# Substitutions in a minibinder against an antibiotic biosynthesis monooxygenase

The target was an antibiotic biosynthesis monooxygenase from Actinomycetes. Its modelled binding site combined an exposed β-strand with a neighboring loop and helices.

Target sequence: MSAQTRLTLVMVADVAREGVETFQRYEAAVLPLLERHDGRLERRLRTADGQAEVHIVSFGSRAGYDAYIADPERADHRTLLEGVALTQRLLEVIDVGESRSYSSSIP

Starting minibinder, 72 residues: GLSEEEIIRREVERALEAFRRYGASSPAVLAFSRPVPLPGRSLWIDITRNPRDGSFSVQVTVYRRRRRRRRR

Modelled complex:
Amino acid sequence: MSAQTRLTLVMVADVAREGVETFQRYEAAVLPLLERHDGRLERRLRTADGQAEVHIVSFGSRAGYDAYIADPERADHRTLLEGVALTQRLLEVIDVGESRSYSSSIP
Amino acid sequence: GLSEEEIIRREVERALEAFRRYGASSPAVLAFSRPVPLPGRSLWIDITRNPRDGSFSVQVTVYRRRRRRRRR
Repeated sequence: MSAQTRLTLVMVADVAREGVETFQRYEAAVLPLLERHDGRLERRLRTADGQAEVHIVSFGSRAGYDAYIADPERADHRTLLEGVALTQRLLEVIDVGESRSYSSSIP
Repeated sequence: GLSEEEIIRREVERALEAFRRYGASSPAVLAFSRPVPLPGRSLWIDITRNPRDGSFSVQVTVYRRRRRRRRR
């Protein structure tokens, strides 16, 4: 019953060439905020031209994710992306390489 | 003015169309977000999935610190 399941998310971003450097500045500002909210950046992947990124992020709970989304410092940094063509998708996923972390053998 | 309102409406419609094409078919998608790519404007479109019933909501957030840039 008391599964110790982290909320695992995948962020996929596509950013126009002209916005690549600005998006990276935005990321440098908001990704460190994850730690305040029991969030962890598990992987950060980028195409060579910088126009697509994939982040694997986890939170200890949905409440941590909600708090990160609502963080006013994160909201302030959204103005960095003024004029940038960017699309982000966020997916909830399961970590199939960690099936034992779901406590499949109940003590 | 009216020009701003029309731009916002068109960008919301474009974001919804892209979301339907690329995002709405998968129940795994929690959010789909875009800034509006307009100089001098800080506008974001967020489409988020309600986990209780699976419906989507669209939120437009406009950050308006200053109409004139401080350089002029």

All structures were computed rather than measured, and each mutant's outcome was inferred from how a prediction model rated its interface.

The binder's first strand initially lay along the target's, with binder L30, A31 and S33 making backbone hydrogen bonds to target L90 and Q88. From the binder's second and third strands, W44, D46 and Y63 gathered around R78 on a target helix. Each mutant was made from, and compared with, the best design so far, called the parent sequence. Substitutions always refer to the binder.

## L30W, A31E, R34Q and L38N

Together, L30W, A31E, R34Q and L38N were predicted to be very harmful. Binder L30 and A31 had rested against target E92 and L90, while binder R34 hydrogen-bonded to target T87. The mutant could not be placed reliably. Putting a charged glutamate beside the target's hydrophobic L90 may have contributed, though no substitution could be singled out.

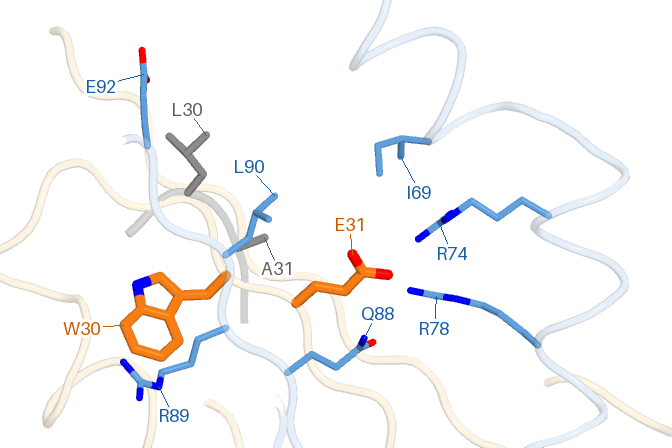
A31E and L30W overlaid on the parent's pose, with old side chains in gray, new ones in orange and target residues, including L90 and E92, in blue. Dashes in these pictures mark polar contacts in a single prediction; the text counts only contacts that most of the models share.

## S33G, R41Y, D46S and P51H

The mutant carrying S33G, R41Y, D46S and P51H was computed to be strongly unfavorable, and no convincing complex emerged. D46S removed the charge that had paired with target R78, and S33G put a flexible glycine into the strand opposite target Q88. Either could have mattered.

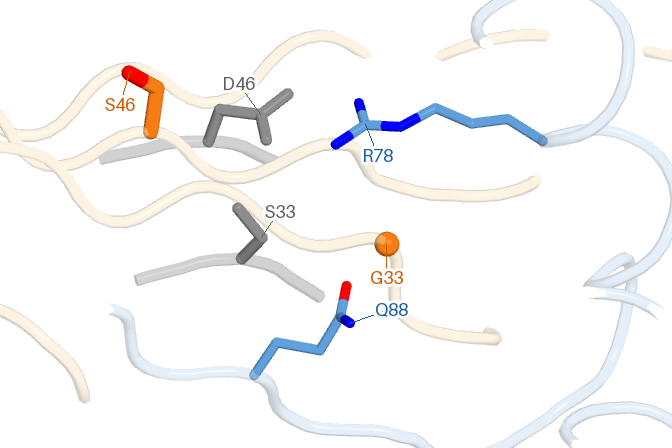
S33G and D46S overlaid on the parent's pose, beside target R78 and Q88.

## S33A

On its own, S33A was predicted to impair binding. Alanine kept the backbone bond to target Q88, but the losses came elsewhere: binder R34 gave up its hydrogen bond to target T87, and binder G40 and R41 gave up theirs to target E82. New packing between binder R65 and target E82 apparently did not compensate.

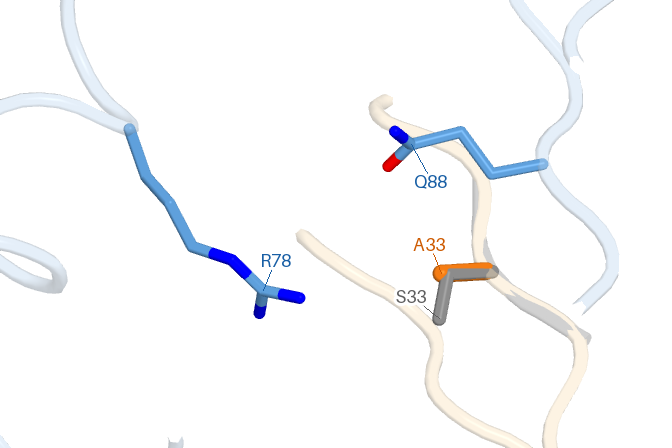
S33A with target R78 and Q88.

## Y22I, P35D, V36A and P37I

Combining Y22I, P35D, V36A and P37I was predicted to impair binding severely, leaving the binder's position uncertain. Binder P35 had leaned on target L86, whereas the other replaced residues only grazed the target. Aspartate is costly to shield from water and was plausibly a poor neighbor for that leucine.

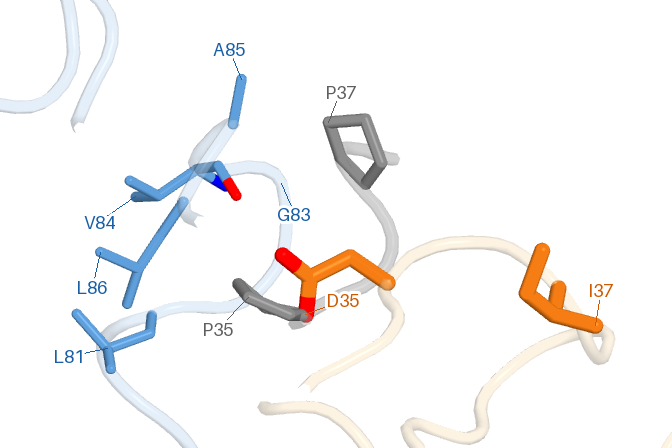
P35D and P37I near target L81, G83, V84, A85 and L86.

## S3T, A28S, A31Y and P35M

The set S3T, A28S, A31Y and P35M was predicted to improve binding, and it became the parent sequence. Binder Y31 retained alanine's contacts with target L90 and added a hydrogen bond to target R78. Binder M35 packed against target L81 as well as L86, and formed a backbone hydrogen bond with the latter. Unlike proline, methionine has an amide hydrogen to donate, so it can extend the pairing between strands.

Binder S28 preserved a backbone bond to target E92, and binder T3 made no lasting contact. Positions 31 and 35 therefore looked the likeliest contributors, although this mutant did not separate them from the rest.

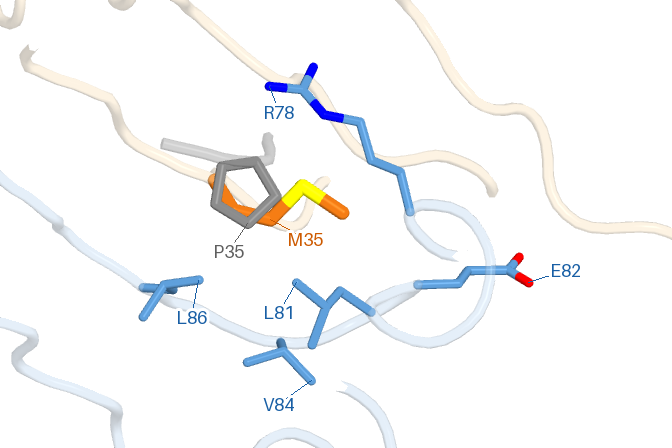
P35M among target R78, L81 and L86.

## Y22E, S28Y, L30K and F32Y

Y22E, S28Y, L30K and F32Y were jointly computed to be unfavorable. Binder E22 and K30 formed salt bridges with target R89 and E92, respectively, but the lysine also approached the positively charged target R62. That repulsion, or the lost packing of binder R34 on target T87, may have outweighed the new charge pairs.

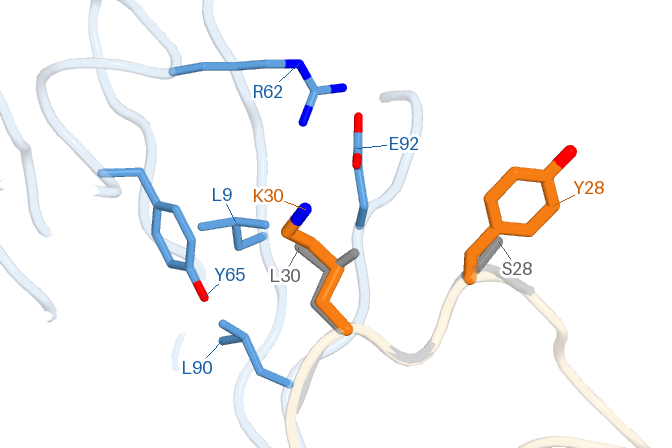
L30K and S28Y near target R62, Y65 and E92.

## R66G

R66G was predicted to be harmless but offered no clear gain, so it was not kept. This binder loop arginine had only brushed target E82, and glycine made no steady contact. Binder S33 also lost its side-chain hydrogen bond to target Q88, with little apparent consequence.

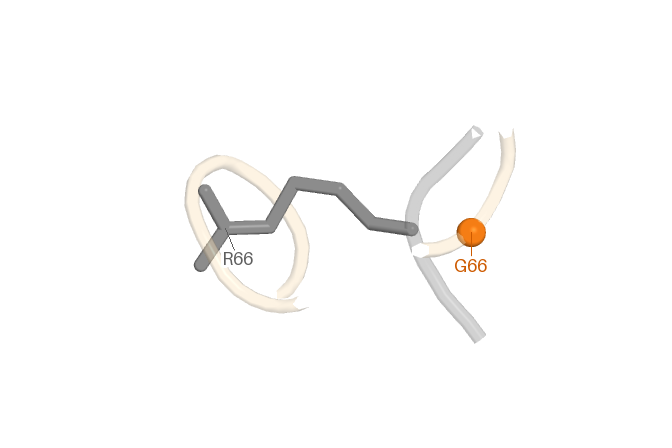
R66G, with no target residue near enough to show.

## Y22R, S28A, Y31S and M35P

A mutant with Y22R, S28A, Y31S and M35P was predicted to be very harmful and yielded no dependable pose. Serine was probably too short to replace binder Y31 against target L90 and R78, while proline could not donate a backbone bond to target L86. Y22R also put a positive charge where the binder had touched target R89.

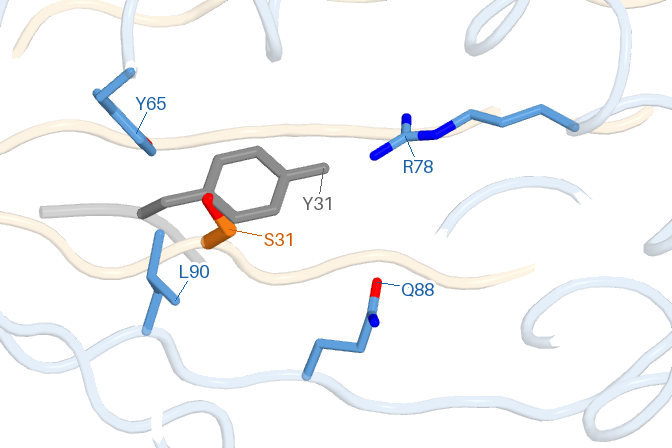
Y31S with target Y65, R78, Q88 and L90.

## M35P

M35P alone was computed to be strongly unfavorable. The binder no longer had a well-defined placement, suggesting that methionine's backbone bond and its packing on target L81 and L86 helped anchor this parent. The starting design had accommodated proline here, so the surrounding sequence seemed to matter too.

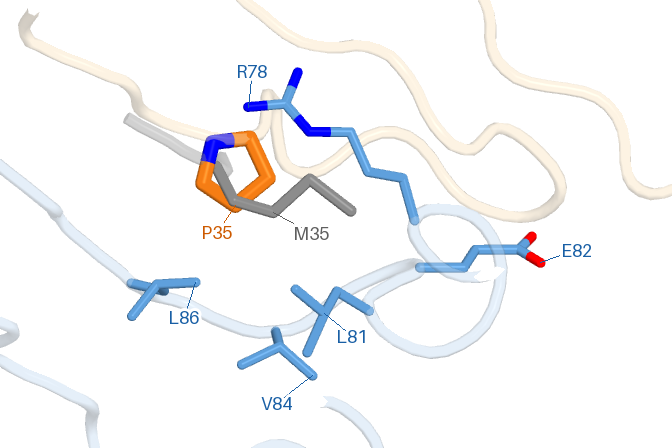
M35P beside target L81, V84 and L86.

## S33Y, P37I, W44Y and D46N

Introducing S33Y, P37I, W44Y and D46N was predicted to impair binding greatly. Binder W44 had covered target Y26, R78 and L81, and binder P37 had fitted against the target's G83–A85 loop. Both were altered, and asparagine could not maintain the salt bridge from binder D46 to target R78. Without a credible mutant complex, the damage could not be apportioned.

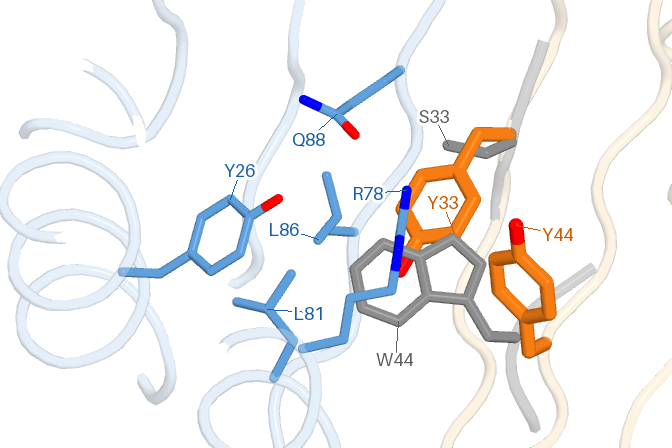
S33Y and W44Y near target Y26, R78, L81 and Q88.

## Y22A, V29S, S33A and R65N

Y22A, V29S, S33A and R65N were together predicted to be helpful, and all were carried forward. Binder A22 still touched target R89, and binder A33 kept the backbone bond to target Q88. Binder S28 and Y63 gained packing on target E92 and E82, respectively.

There were also losses, including binder W44's contact with target L81 and binder D46's salt bridge to target R78, so the contacts did not readily explain the gain. S33A had been unfavorable alone in the starting design; here its cost was either absent or outweighed.

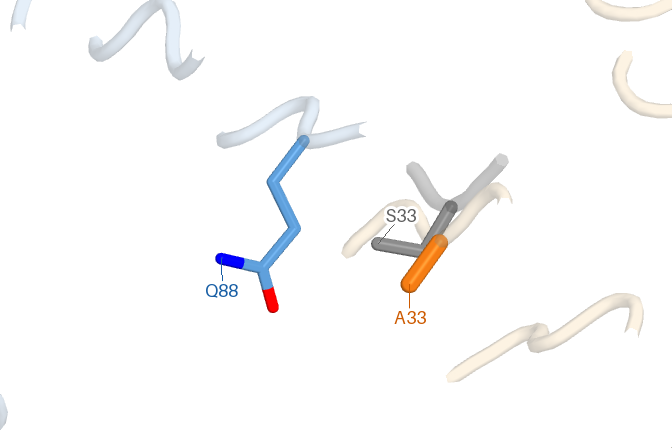
S33A opposite target Q88.

## R64V

The substitution R64V was predicted to be harmful. The arginine, on the binder's third strand, had made only glancing contact with target E82, and valine made no lasting contact. Binder R34 lost its hydrogen bond to target T87, and the recent packing by binder S28 and Y63 disappeared. Bonds to target R78 returned, however, leaving the cause unclear.

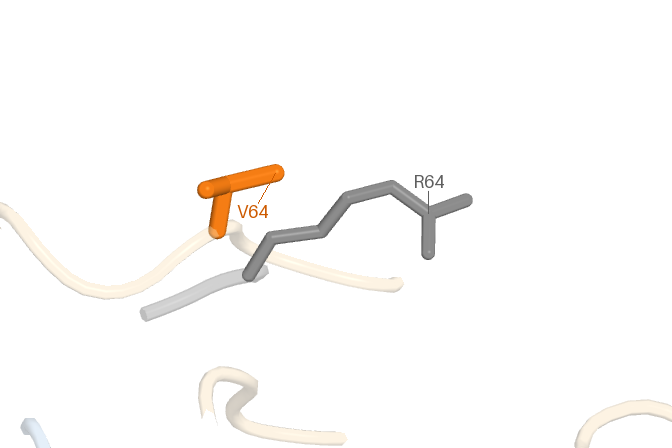
R64V, with no target residue within drawing range.

## A33T

A33T was computed to be highly unfavorable. Threonine generally suits strands, and it both kept the backbone bond to target Q88 and packed against that residue. Yet binder S28 and Y63 lost their packing on target E92 and E82. The branched side chain may have shifted the fit, though the contacts hardly accounted for so large a penalty.

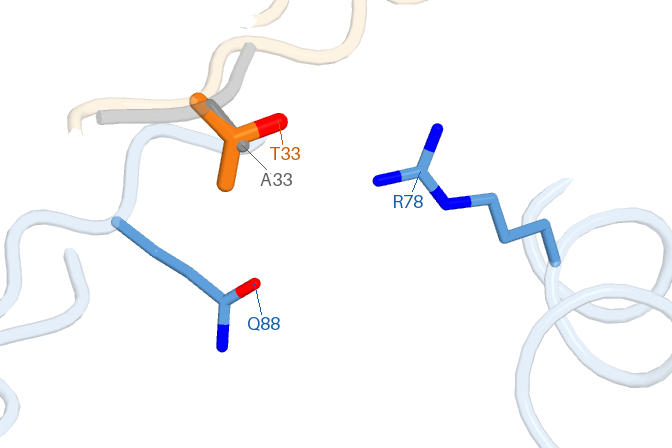
A33T beside target R78 and Q88.

## S42V

Making S42V was predicted to impair binding sharply. On the binder's second strand, serine had hydrogen-bonded to the backbone of target G83. Valine, lacking a hydroxyl, lay against target E82 instead, and binder L30 and R34 lost interactions with target Y65 and T87. A small polar side chain seemed better suited to this target loop.

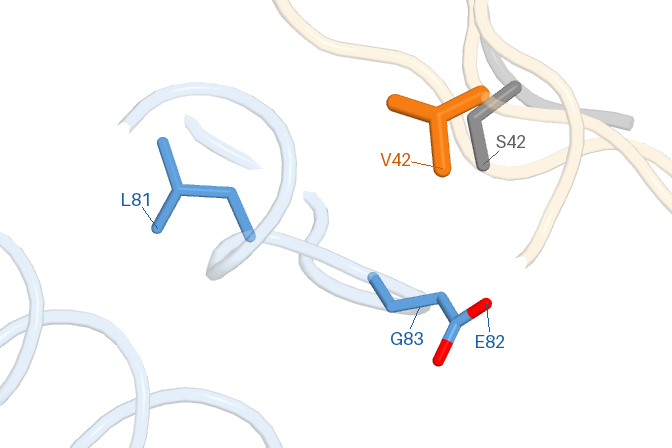
S42V near target L81, E82 and G83.

## A22R, L30Q, W44L and R66S

The combination A22R, L30Q, W44L and R66S was predicted to be very harmful. Binder R22 brought a like charge close to target R89. Binder Q30 gained hydrogen bonds to target R62 and E92 but lost leucine's packing on target Y65, and binder L44 offered target R78 a smaller, nonaromatic surface. Repulsion and poorer packing may both have contributed.

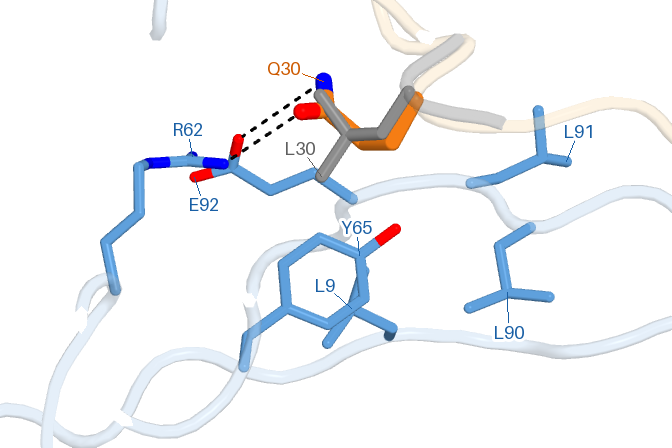
L30Q among target L9, R62, Y65 and E92.

## D46E

D46E was computed to be favorable and entered the parent sequence. The binder's aspartate had no longer been making steady contact, whereas glutamate formed salt bridges with target R74 and R78. Its extra methylene presumably let the same negative charge reach these helix arginines. Nearby, binder Y31 gained packing on target I69 and a hydrogen bond to target R74.

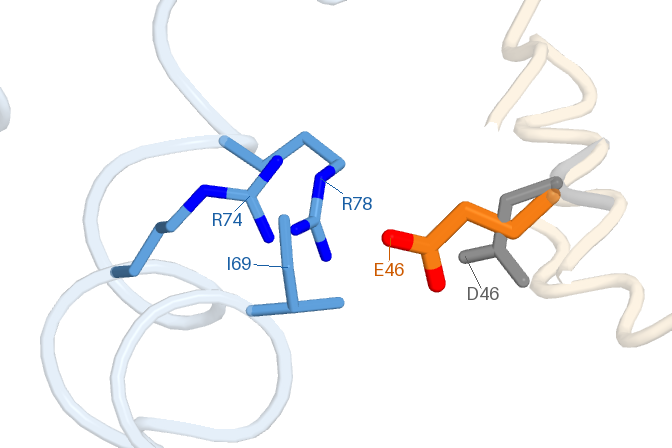
D46E with target I69, R74 and R78.

## S28A, Y31E, M35P and E46D

Taken together, S28A, Y31E, M35P and E46D were predicted to impair binding severely, and no reliable arrangement was found. The mutant removed the ring that lay on target I69 and L90, put proline opposite target L86, and shortened the acid that reached target R74 and R78. Several supports probably failed at once.

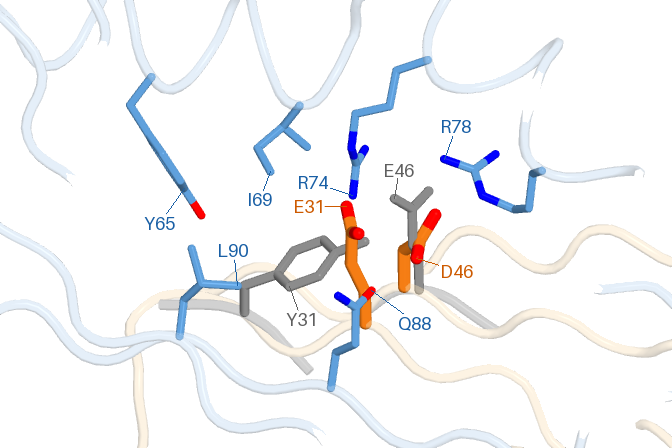
Y31E and E46D overlaid on the parent's pose, near target I69, R74, R78 and L90.

## M35P with E46 present

In this parent, M35P alone was computed to be strongly unfavorable. A complex was still modelled, with proline touching target L86, but the backbone bond to that residue was gone, as was methionine's packing on target R78 and L81. This supported a real role for binder M35, without distinguishing its backbone from its side chain.

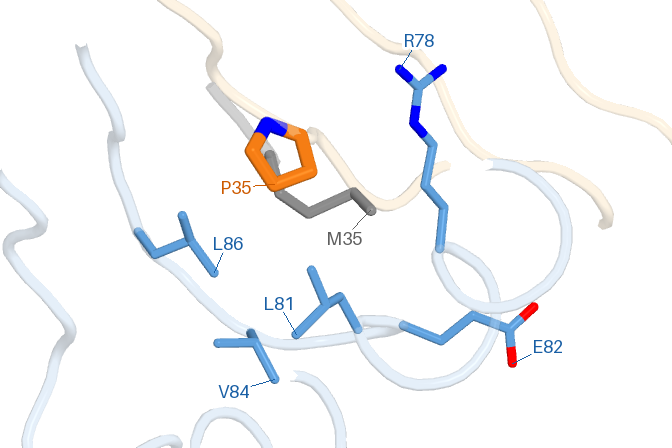
M35P near target R78, L81 and L86.

## What the target wanted from a binder

The best design was the D46E mutant, which also carried S3T, Y22A, A28S, V29S, A31Y, S33A, P35M and R65N. It was predicted to bind far better than the start, with a confidently modelled interface.

Final sequence: GLTEEEIIRREVERALEAFRRAGASSPSSLYFARMVPLPGRSLWIEITRNPRDGSFSVQVTVYRNRRRRRRR

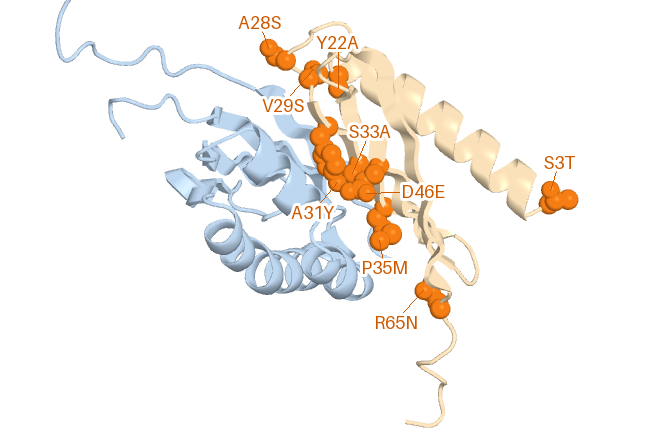
The final complex, with the target in pale blue, the binder in pale orange and side chains changed from the start as orange spheres.

The predictions favored a binder that paired its backbone along target L86–E92, using positions 28, 30, 31, 33 and 35. On that stretch they preferred hydrophobic L30 against target Y65, aromatic Y31 between target I69, R74 and L90, a small residue at 33, and M35, which supplied both nonpolar packing and a backbone donor.

Beside the paired strands, the favored design used binder P37 and the small, polar S42 to meet the loop at target G83. Aromatic binder residues W44 and Y63 flanked target R78, and binder E46 provided an acid long enough to bridge target R74 and R78.

The clearest substitutions to avoid were proline at binder position 35, threonine at 33 and valine at 42, with a smaller predicted penalty for valine at 64. Combined mutants also argued, less directly, against positive charges near target R62 or R89 and acids against target L86 or L90.